Designing a nanobody against a MoaD/ThiS family protein

Target, a MoaD/ThiS family protein from a Dehalococcoidia bacterium: MLNAACVDSEGLVEKNVKVKLPLLLRKFAGGQEVVEVAGYDITECLGNLTAQFPGLRRWLFTKQGEVATYVRLFINRRQASVDAELKDGDELLILIAVSGG

Starting nanobody, numbered sequentially along the chain: QVKLEESGGGSVQTGGSLRLTCAASGRTDNILVMGWFRQAPGKEREFVSGISINYGRTGYADSVKGRFTISRDNAKNTVDLQMNSLKPEDTAIYYCAALVRVNDEDRTRLMKYWGQGTQVTVSS

Every structure here is computed, and every verdict on binding comes from a prediction about the interface rather than a measurement.

Round 1. Q: With the starting nanobody as the reference, what does Arg107→Tyr + Leu110→Val in CDR3 do?
A: Predicted binding is reduced, and the variant cannot be placed reliably. Arg107 only grazes target Gln32, whereas Leu110 lies against target Asn16, Glu36, Val37 and Ala38. Shorter valine may fill that site poorly, though the two changes are not tested apart.

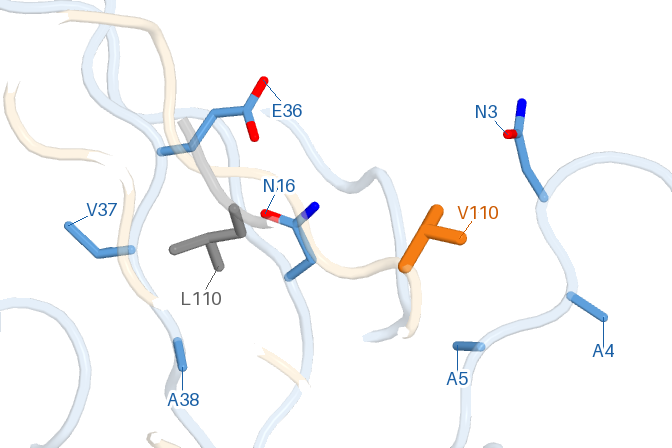
Leu110→Val near target Asn16 and Glu36 to Ala38, with the old side chain gray, the new one orange and target residues blue. In every panel, a dashed line is a polar contact in that particular model; the description keeps to bonds found in a majority of the models.

Round 2. Q: How does Ser52→Thr + Arg101→Gln + Leu110→Pro fare?
A: It underperforms in silico, with no dependable binding geometry. In the reference, CDR2 Ser52 hydrogen-bonds to target Glu14, CDR3 Arg101 to target Gln52, and the Leu110 backbone to target Glu36. Proline lacks an amide hydrogen and restricts the backbone, making it a plausible but unproven culprit.

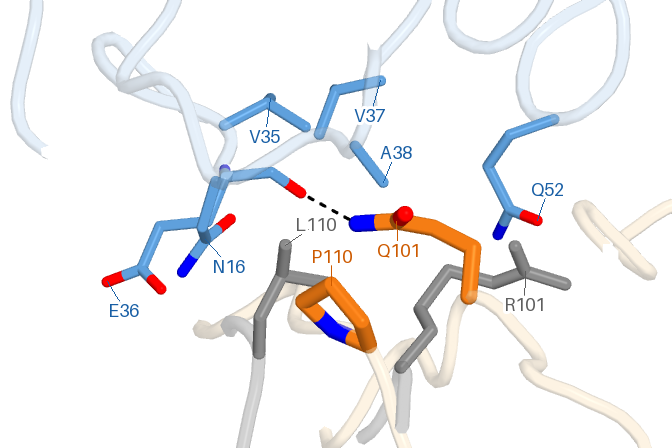
Leu110→Pro and Arg101→Gln beside target Glu36, Val37 and Gln52.

Round 3. Q: What follows from Leu32→Ala + Val33→Ile + Arg101→Thr?
A: The calculation disfavors the set and leaves its position uncertain. In CDR1, Leu32 rests on target Ala38 and Val33 on target Glu14. Alanine offers less surface, isoleucine needs more room, and threonine may fall short of target Gln52. Any of these could contribute.

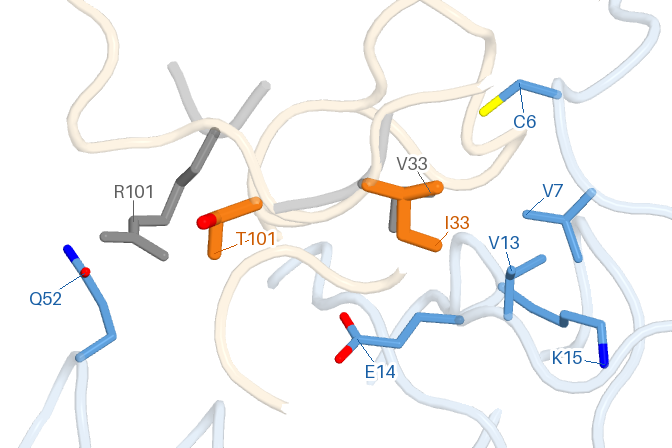
Val33→Ile and Arg101→Thr near target Glu14 and Gln52.

Round 4. Q: What is the effect of Leu32→Asn + Arg101→Gln?
A: The pair is expected to enhance affinity and becomes the reference. Asn32 keeps the contact with target Ala38, adds a hydrogen bond to its backbone and reaches target Asn48. Gln101 trades a hydrogen bond to target Gln52 for one to the target Glu36 backbone, while touching Val37 and Gln52. The nanobody shifts, moving its Tyr55 from target Asn48 to Gly47. Both amides seem suited to the exposed backbone of this target strand, but neither earns the credit alone.

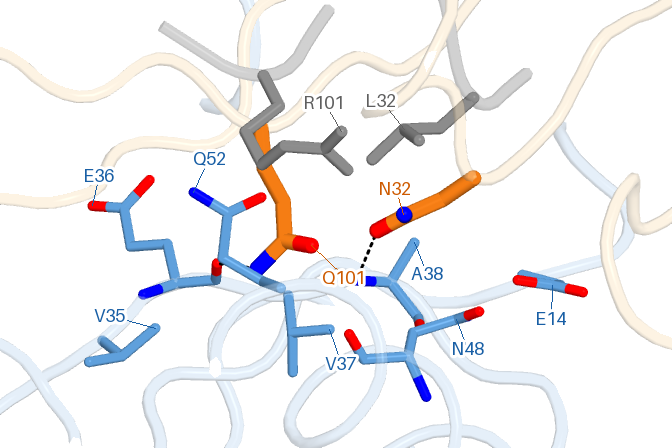
Arg101→Gln and Leu32→Asn with target Glu36, Ala38, Asn48 and Gln52.

Round 5. Q: Where does Tyr55→Asn + Leu99→Glu lead?
A: Predicted binding is sharply reduced, and no trustworthy complex emerges. CDR2 Tyr55 covers Glu44 and Gly47 on the target helix, and CDR3 Leu99 meets target Leu12. The pair removes an aromatic ring and puts a charge at a hydrophobic contact, both plausible costs.

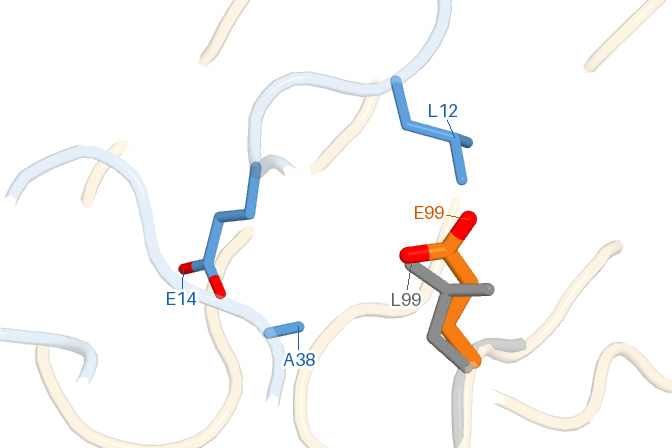
Leu99→Glu near target Leu12 and Glu14.

Round 6. Q: How does Arg109→Lys in CDR3 compare with the reference?
A: Predicted binding is essentially unchanged, so Arg109 stays. Lysine lies against target Glu36 just as arginine does. Either long, positive side chain appears to suit this acidic neighbor.

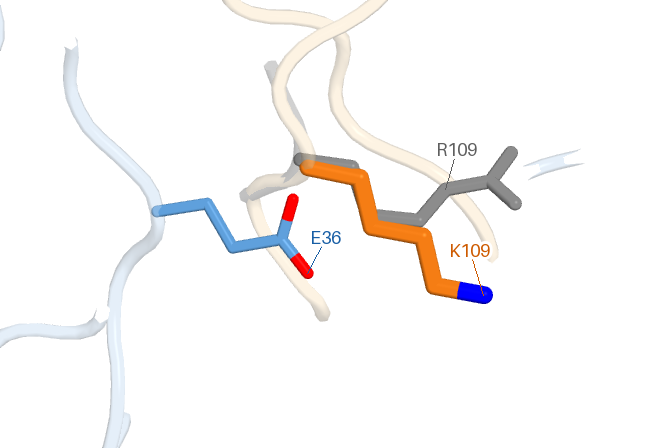
Arg109→Lys beside target Glu36.

Round 7. Q: What happens with Asn30→Gln + Ile51→Pro + Arg109→Gly?
A: The trio is strongly disfavored by the calculation, and its placement is unreliable. CDR1 Asn30 and CDR2 Ile51 only brush target Gln52 and Val13, respectively. Proline could distort the base of CDR2, while glycine removes the side chain that meets target Glu36.

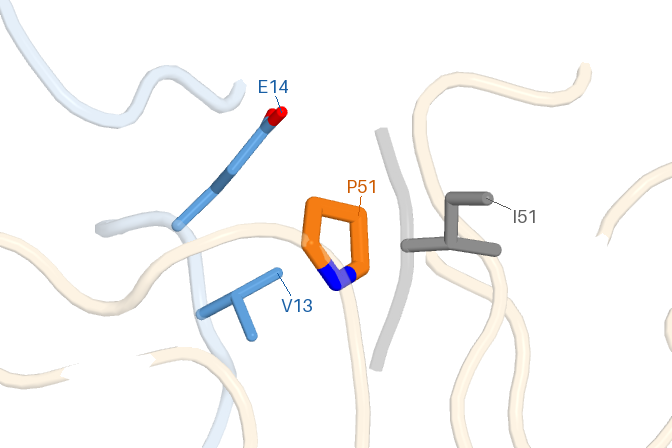
Ile51→Pro near target Val13 and Glu14.

Round 8. Q: What does Asn32→Ala + Val33→Asp + Arg109→Phe do?
A: It is predicted to diminish binding greatly, leaving no credible docked structure. Alanine cannot make the side-chain hydrogen bond to target Ala38. Aspartate brings negative charge toward target Glu14, and phenylalanine removes positive charge beside target Glu36. Their separate costs are unknown.

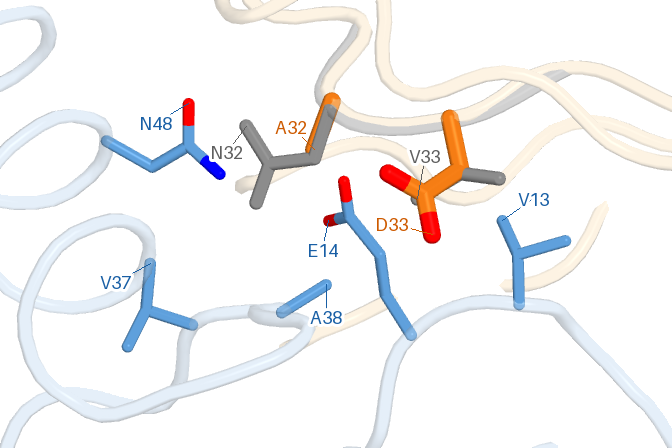
Val33→Asp and Asn32→Ala near target Glu14, Ala38 and Asn48.

Round 9. Q: How does Asn30→Tyr fare?
A: The calculation has no real preference, and Asn30 is kept. Tyrosine turns a glancing touch on target Gln52 into fuller contact, and the nanobody's Gln101 gains a hydrogen bond to the same residue. Extra contacts need not improve a prediction.

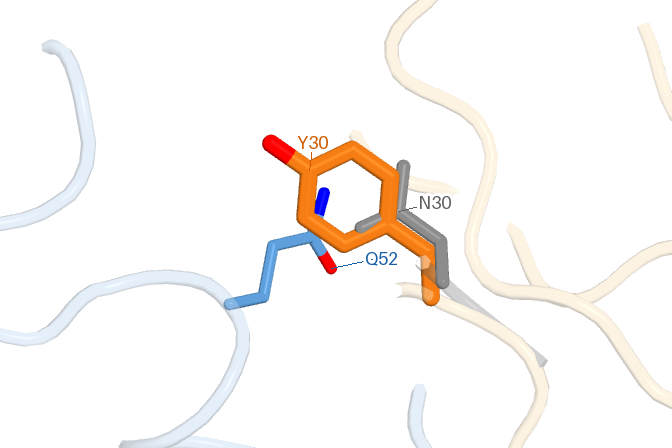
Asn30→Tyr beside target Gln52.

Round 10. Q: What is the result of Gln101→Phe?
A: It underperforms badly in silico and has no well-defined position on the target. Gln101 sits against target Val37 and Gln52 while bonding to the Glu36 backbone. A phenyl ring cannot supply that hydrogen bond and may also be too bulky.

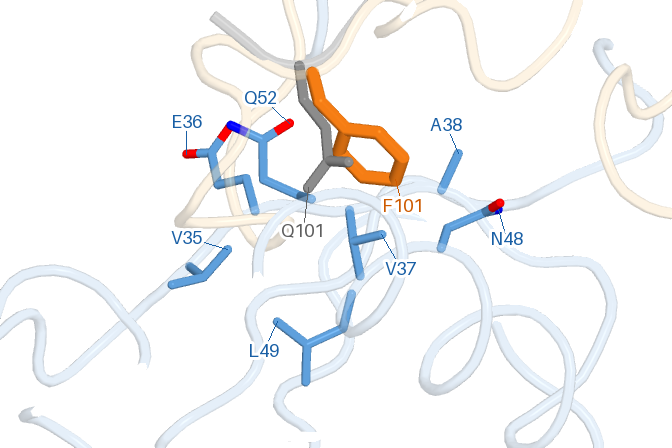
Gln101→Phe near target Glu36, Val37 and Gln52.

Round 11. Q: What comes of Ser52→Glu + Asp106→Tyr?
A: A large drop in affinity is expected, and the modelled arrangement is doubtful. CDR3 Asp106 scarcely meets target Gln32, but Ser52 hydrogen-bonds to target Glu14. Replacing that small hydroxyl with a carboxylate may cause repulsion, although the tyrosine could also contribute.

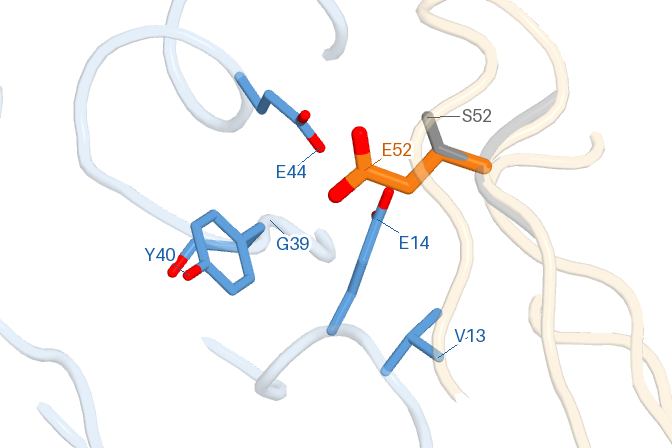
Ser52→Glu near target Glu14, Tyr40 and Glu44.

Round 12. Q: How does Asn54→Val + Leu99→Gly + Met111→Thr perform?
A: Predicted binding is reduced. In CDR2, Val54 loses asparagine's hydrogen bond to target Asn48 and hardly touches it. Gly99 gives up target Leu12, and position 111 has no lasting contact before or after. Elsewhere, Asn32 loses its bond to target Ala38, Gln101 leaves target Val37, and Leu110 stops packing on target Glu36, suggesting a general loosening.

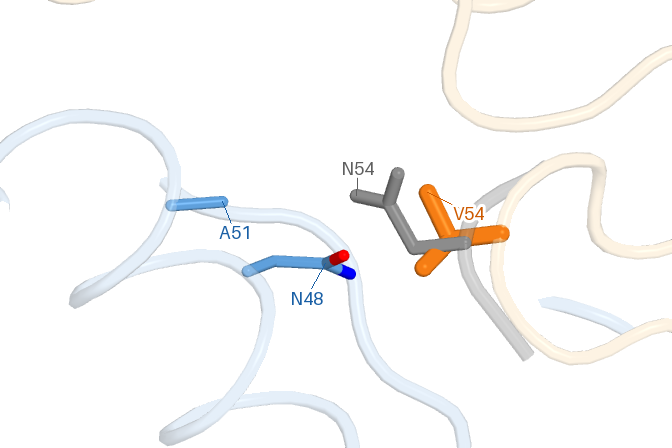
Asn54→Val near target Asn48 and Ala51.

Round 13. Q: What does the calculation make of Ser52→Asp + Thr108→Lys?
A: It strongly disfavors the pair and cannot settle on a complex. CDR3 Thr108 hydrogen-bonds to target Gln32, contacts Val35 and pairs backbone to backbone with Glu36. Lysine may disturb that close fit, while position 52 again presents an acid to target Glu14.

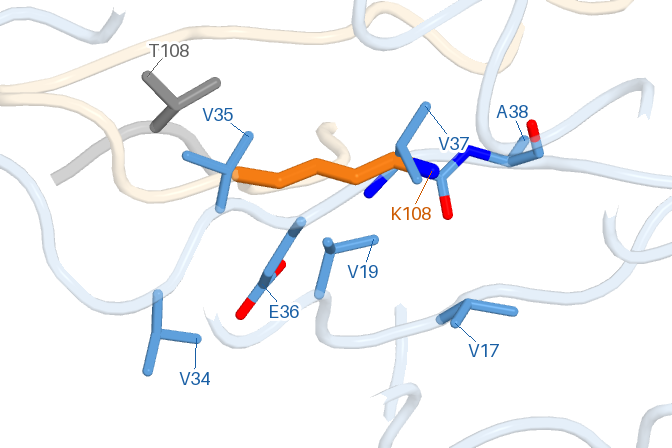
Thr108→Lys near target Val35 and Glu36.

Round 14. Q: What is the effect of Gln101→His?
A: Affinity is expected to fall, and the binding geometry becomes uncertain. Histidine can form hydrogen bonds, but its rigid ring may not reach the target Glu36 backbone as flexible glutamine does. Polarity alone seems insufficient.

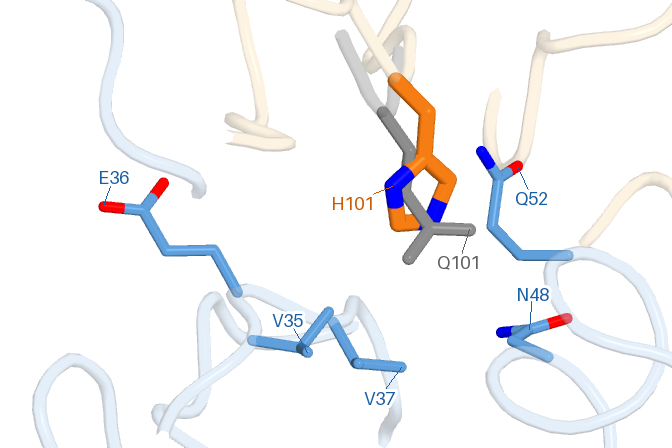
Gln101→His near target Glu36, Val37 and Gln52.

Round 15. Q: How does Asn54→Leu fare?
A: It outperforms the reference in silico and takes its place. The hydrogen bond to target Asn48 gives way to packing on target Gly47. Glycine leaves an open patch on the helix, which leucine plausibly covers. The shorter valine of round 12 does not make this contact, though other changes accompany it there.

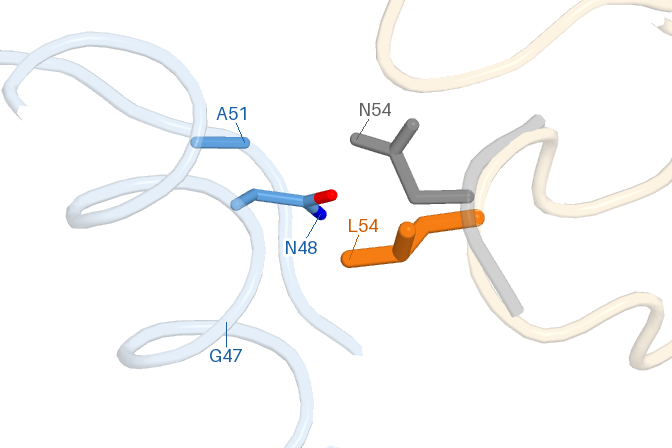
Asn54→Leu beside target Gly47 and Asn48.

Round 16. Q: What follows from Gln101→Leu?
A: Predicted binding is greatly reduced. Leucine keeps the contacts with target Val37 and Gln52 but loses the hydrogen bond to the Glu36 backbone. Together with the phenylalanine and histidine results, this points to a need for a well-placed hydrogen bond donor.

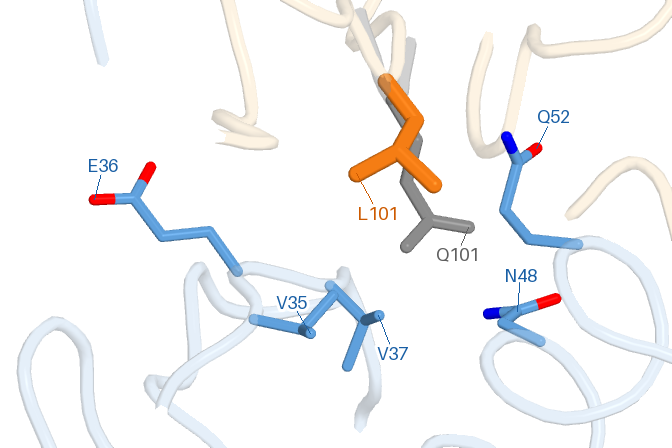
Gln101→Leu beside target Glu36, Val37 and Gln52.

Round 17. Q: What does Lys112→Arg in CDR3 do?
A: It makes little difference in silico, so Lys112 remains. Both residues hydrogen-bond to the backbone of target Asp8, and the packing moves from Asp8 to Val7. The site appears to accept either basic side chain.

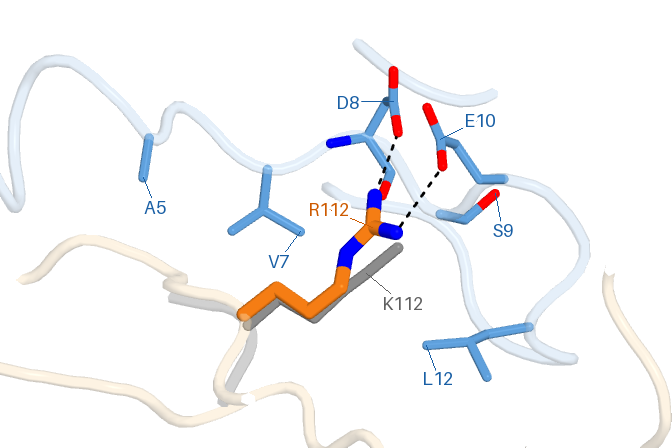
Lys112→Arg near target Val7 and Asp8.

Round 18. Q: What happens with Val33→Ala + Asn103→Thr + Asp104→Asn?
A: The set is predicted to boost binding and becomes the reference. Ala33 only skims target Leu12 and Glu14, where valine packs against both, and the nanobody's Ala97 now reaches Leu12. In CDR3, position 103 swaps a faint touch on target Gln32 for one on Phe53, and position 104 still has no stable partner. Less crowding or one fewer negative charge might help, but the contacts do not clearly explain the gain.

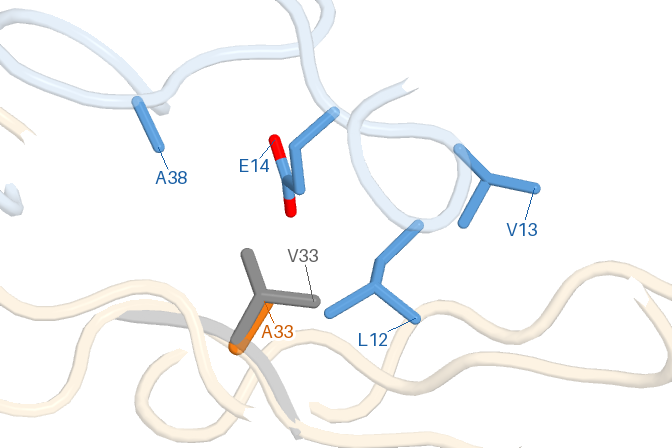
Val33→Ala near target Leu12 and Glu14.

Round 19. Q: How does Asp106→Gly + Met111→Ile compare?
A: Predicted binding is about level, and the reference stands. Position 106 still just brushes target Gln32, while Ile111 loses methionine's contacts with target Ala5 and Cys6. Asn32 loses its bond to target Ala38 and its contact with Asn48, and Leu99 leaves target Leu12. New packing of Thr108 on target Phe53 and Leu110 on target Glu36 may compensate.

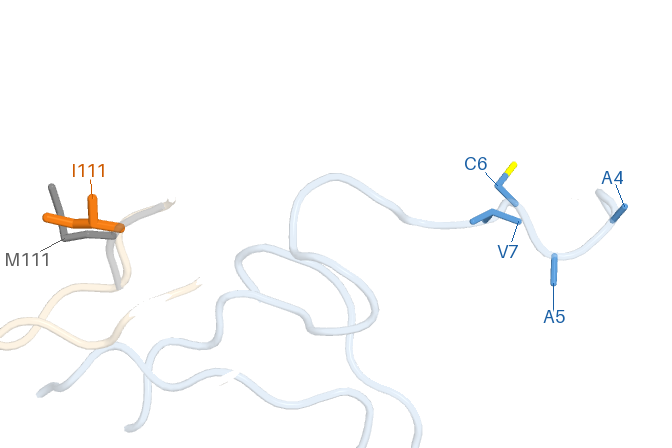
Met111→Ile near target Ala5 and Cys6.

The best design overall comes from round 18 and far outperforms the starting nanobody in silico, with a confidently modelled interface. It carries Leu32→Asn + Val33→Ala + Asn54→Leu + Arg101→Gln + Asn103→Thr + Asp104→Asn.

Final sequence: QVKLEESGGGSVQTGGSLRLTCAASGRTDNINAMGWFRQAPGKEREFVSGISILYGRTGYADSVKGRFTISRDNAKNTVDLQMNSLKPEDTAIYYCAALVQVTNEDRTRLMKYWGQGTQVTVSS

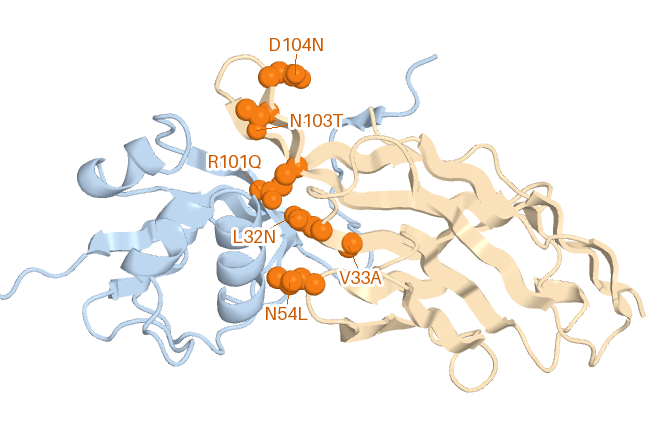
The final complex, with the target pale blue, the nanobody pale orange and side chains that differ from the start as orange spheres.

What does this target want from a binder? Along the target strand from Val35 to Ala38, the predictions favor hydrogen bonds to the backbone. The nanobody supplies them through the amides of Asn32 and Gln101 and the main chain of Thr108 and Leu110. Gln101 has the clearest support, since all three single replacements reduce predicted binding. On the target helix, the predictions favor Leu54 covering Gly47, with Tyr55 alongside.

In the final model, target Leu12 is surrounded by the nanobody's hydrophobic Ala97, Leu99 and framework Phe37 and Phe47, with a small alanine nearby at 33. Nanobody residues 111 to 114 run along the target's N-terminal segment. Positive side chains meet the target's acids: Arg57 forms salt bridges with Glu14 and Glu44, Lys112 forms one with Asp8, and Arg109 lies against Glu36. Lysine and arginine serve about equally at 109 and 112.

The predictions argue against phenylalanine, leucine or histidine at nanobody position 101. More tentatively, because these changes appear only in combinations, they disfavor acids at 33, 52 or 99, proline at 51 or 110, and replacing Tyr55, Thr108 or Leu110.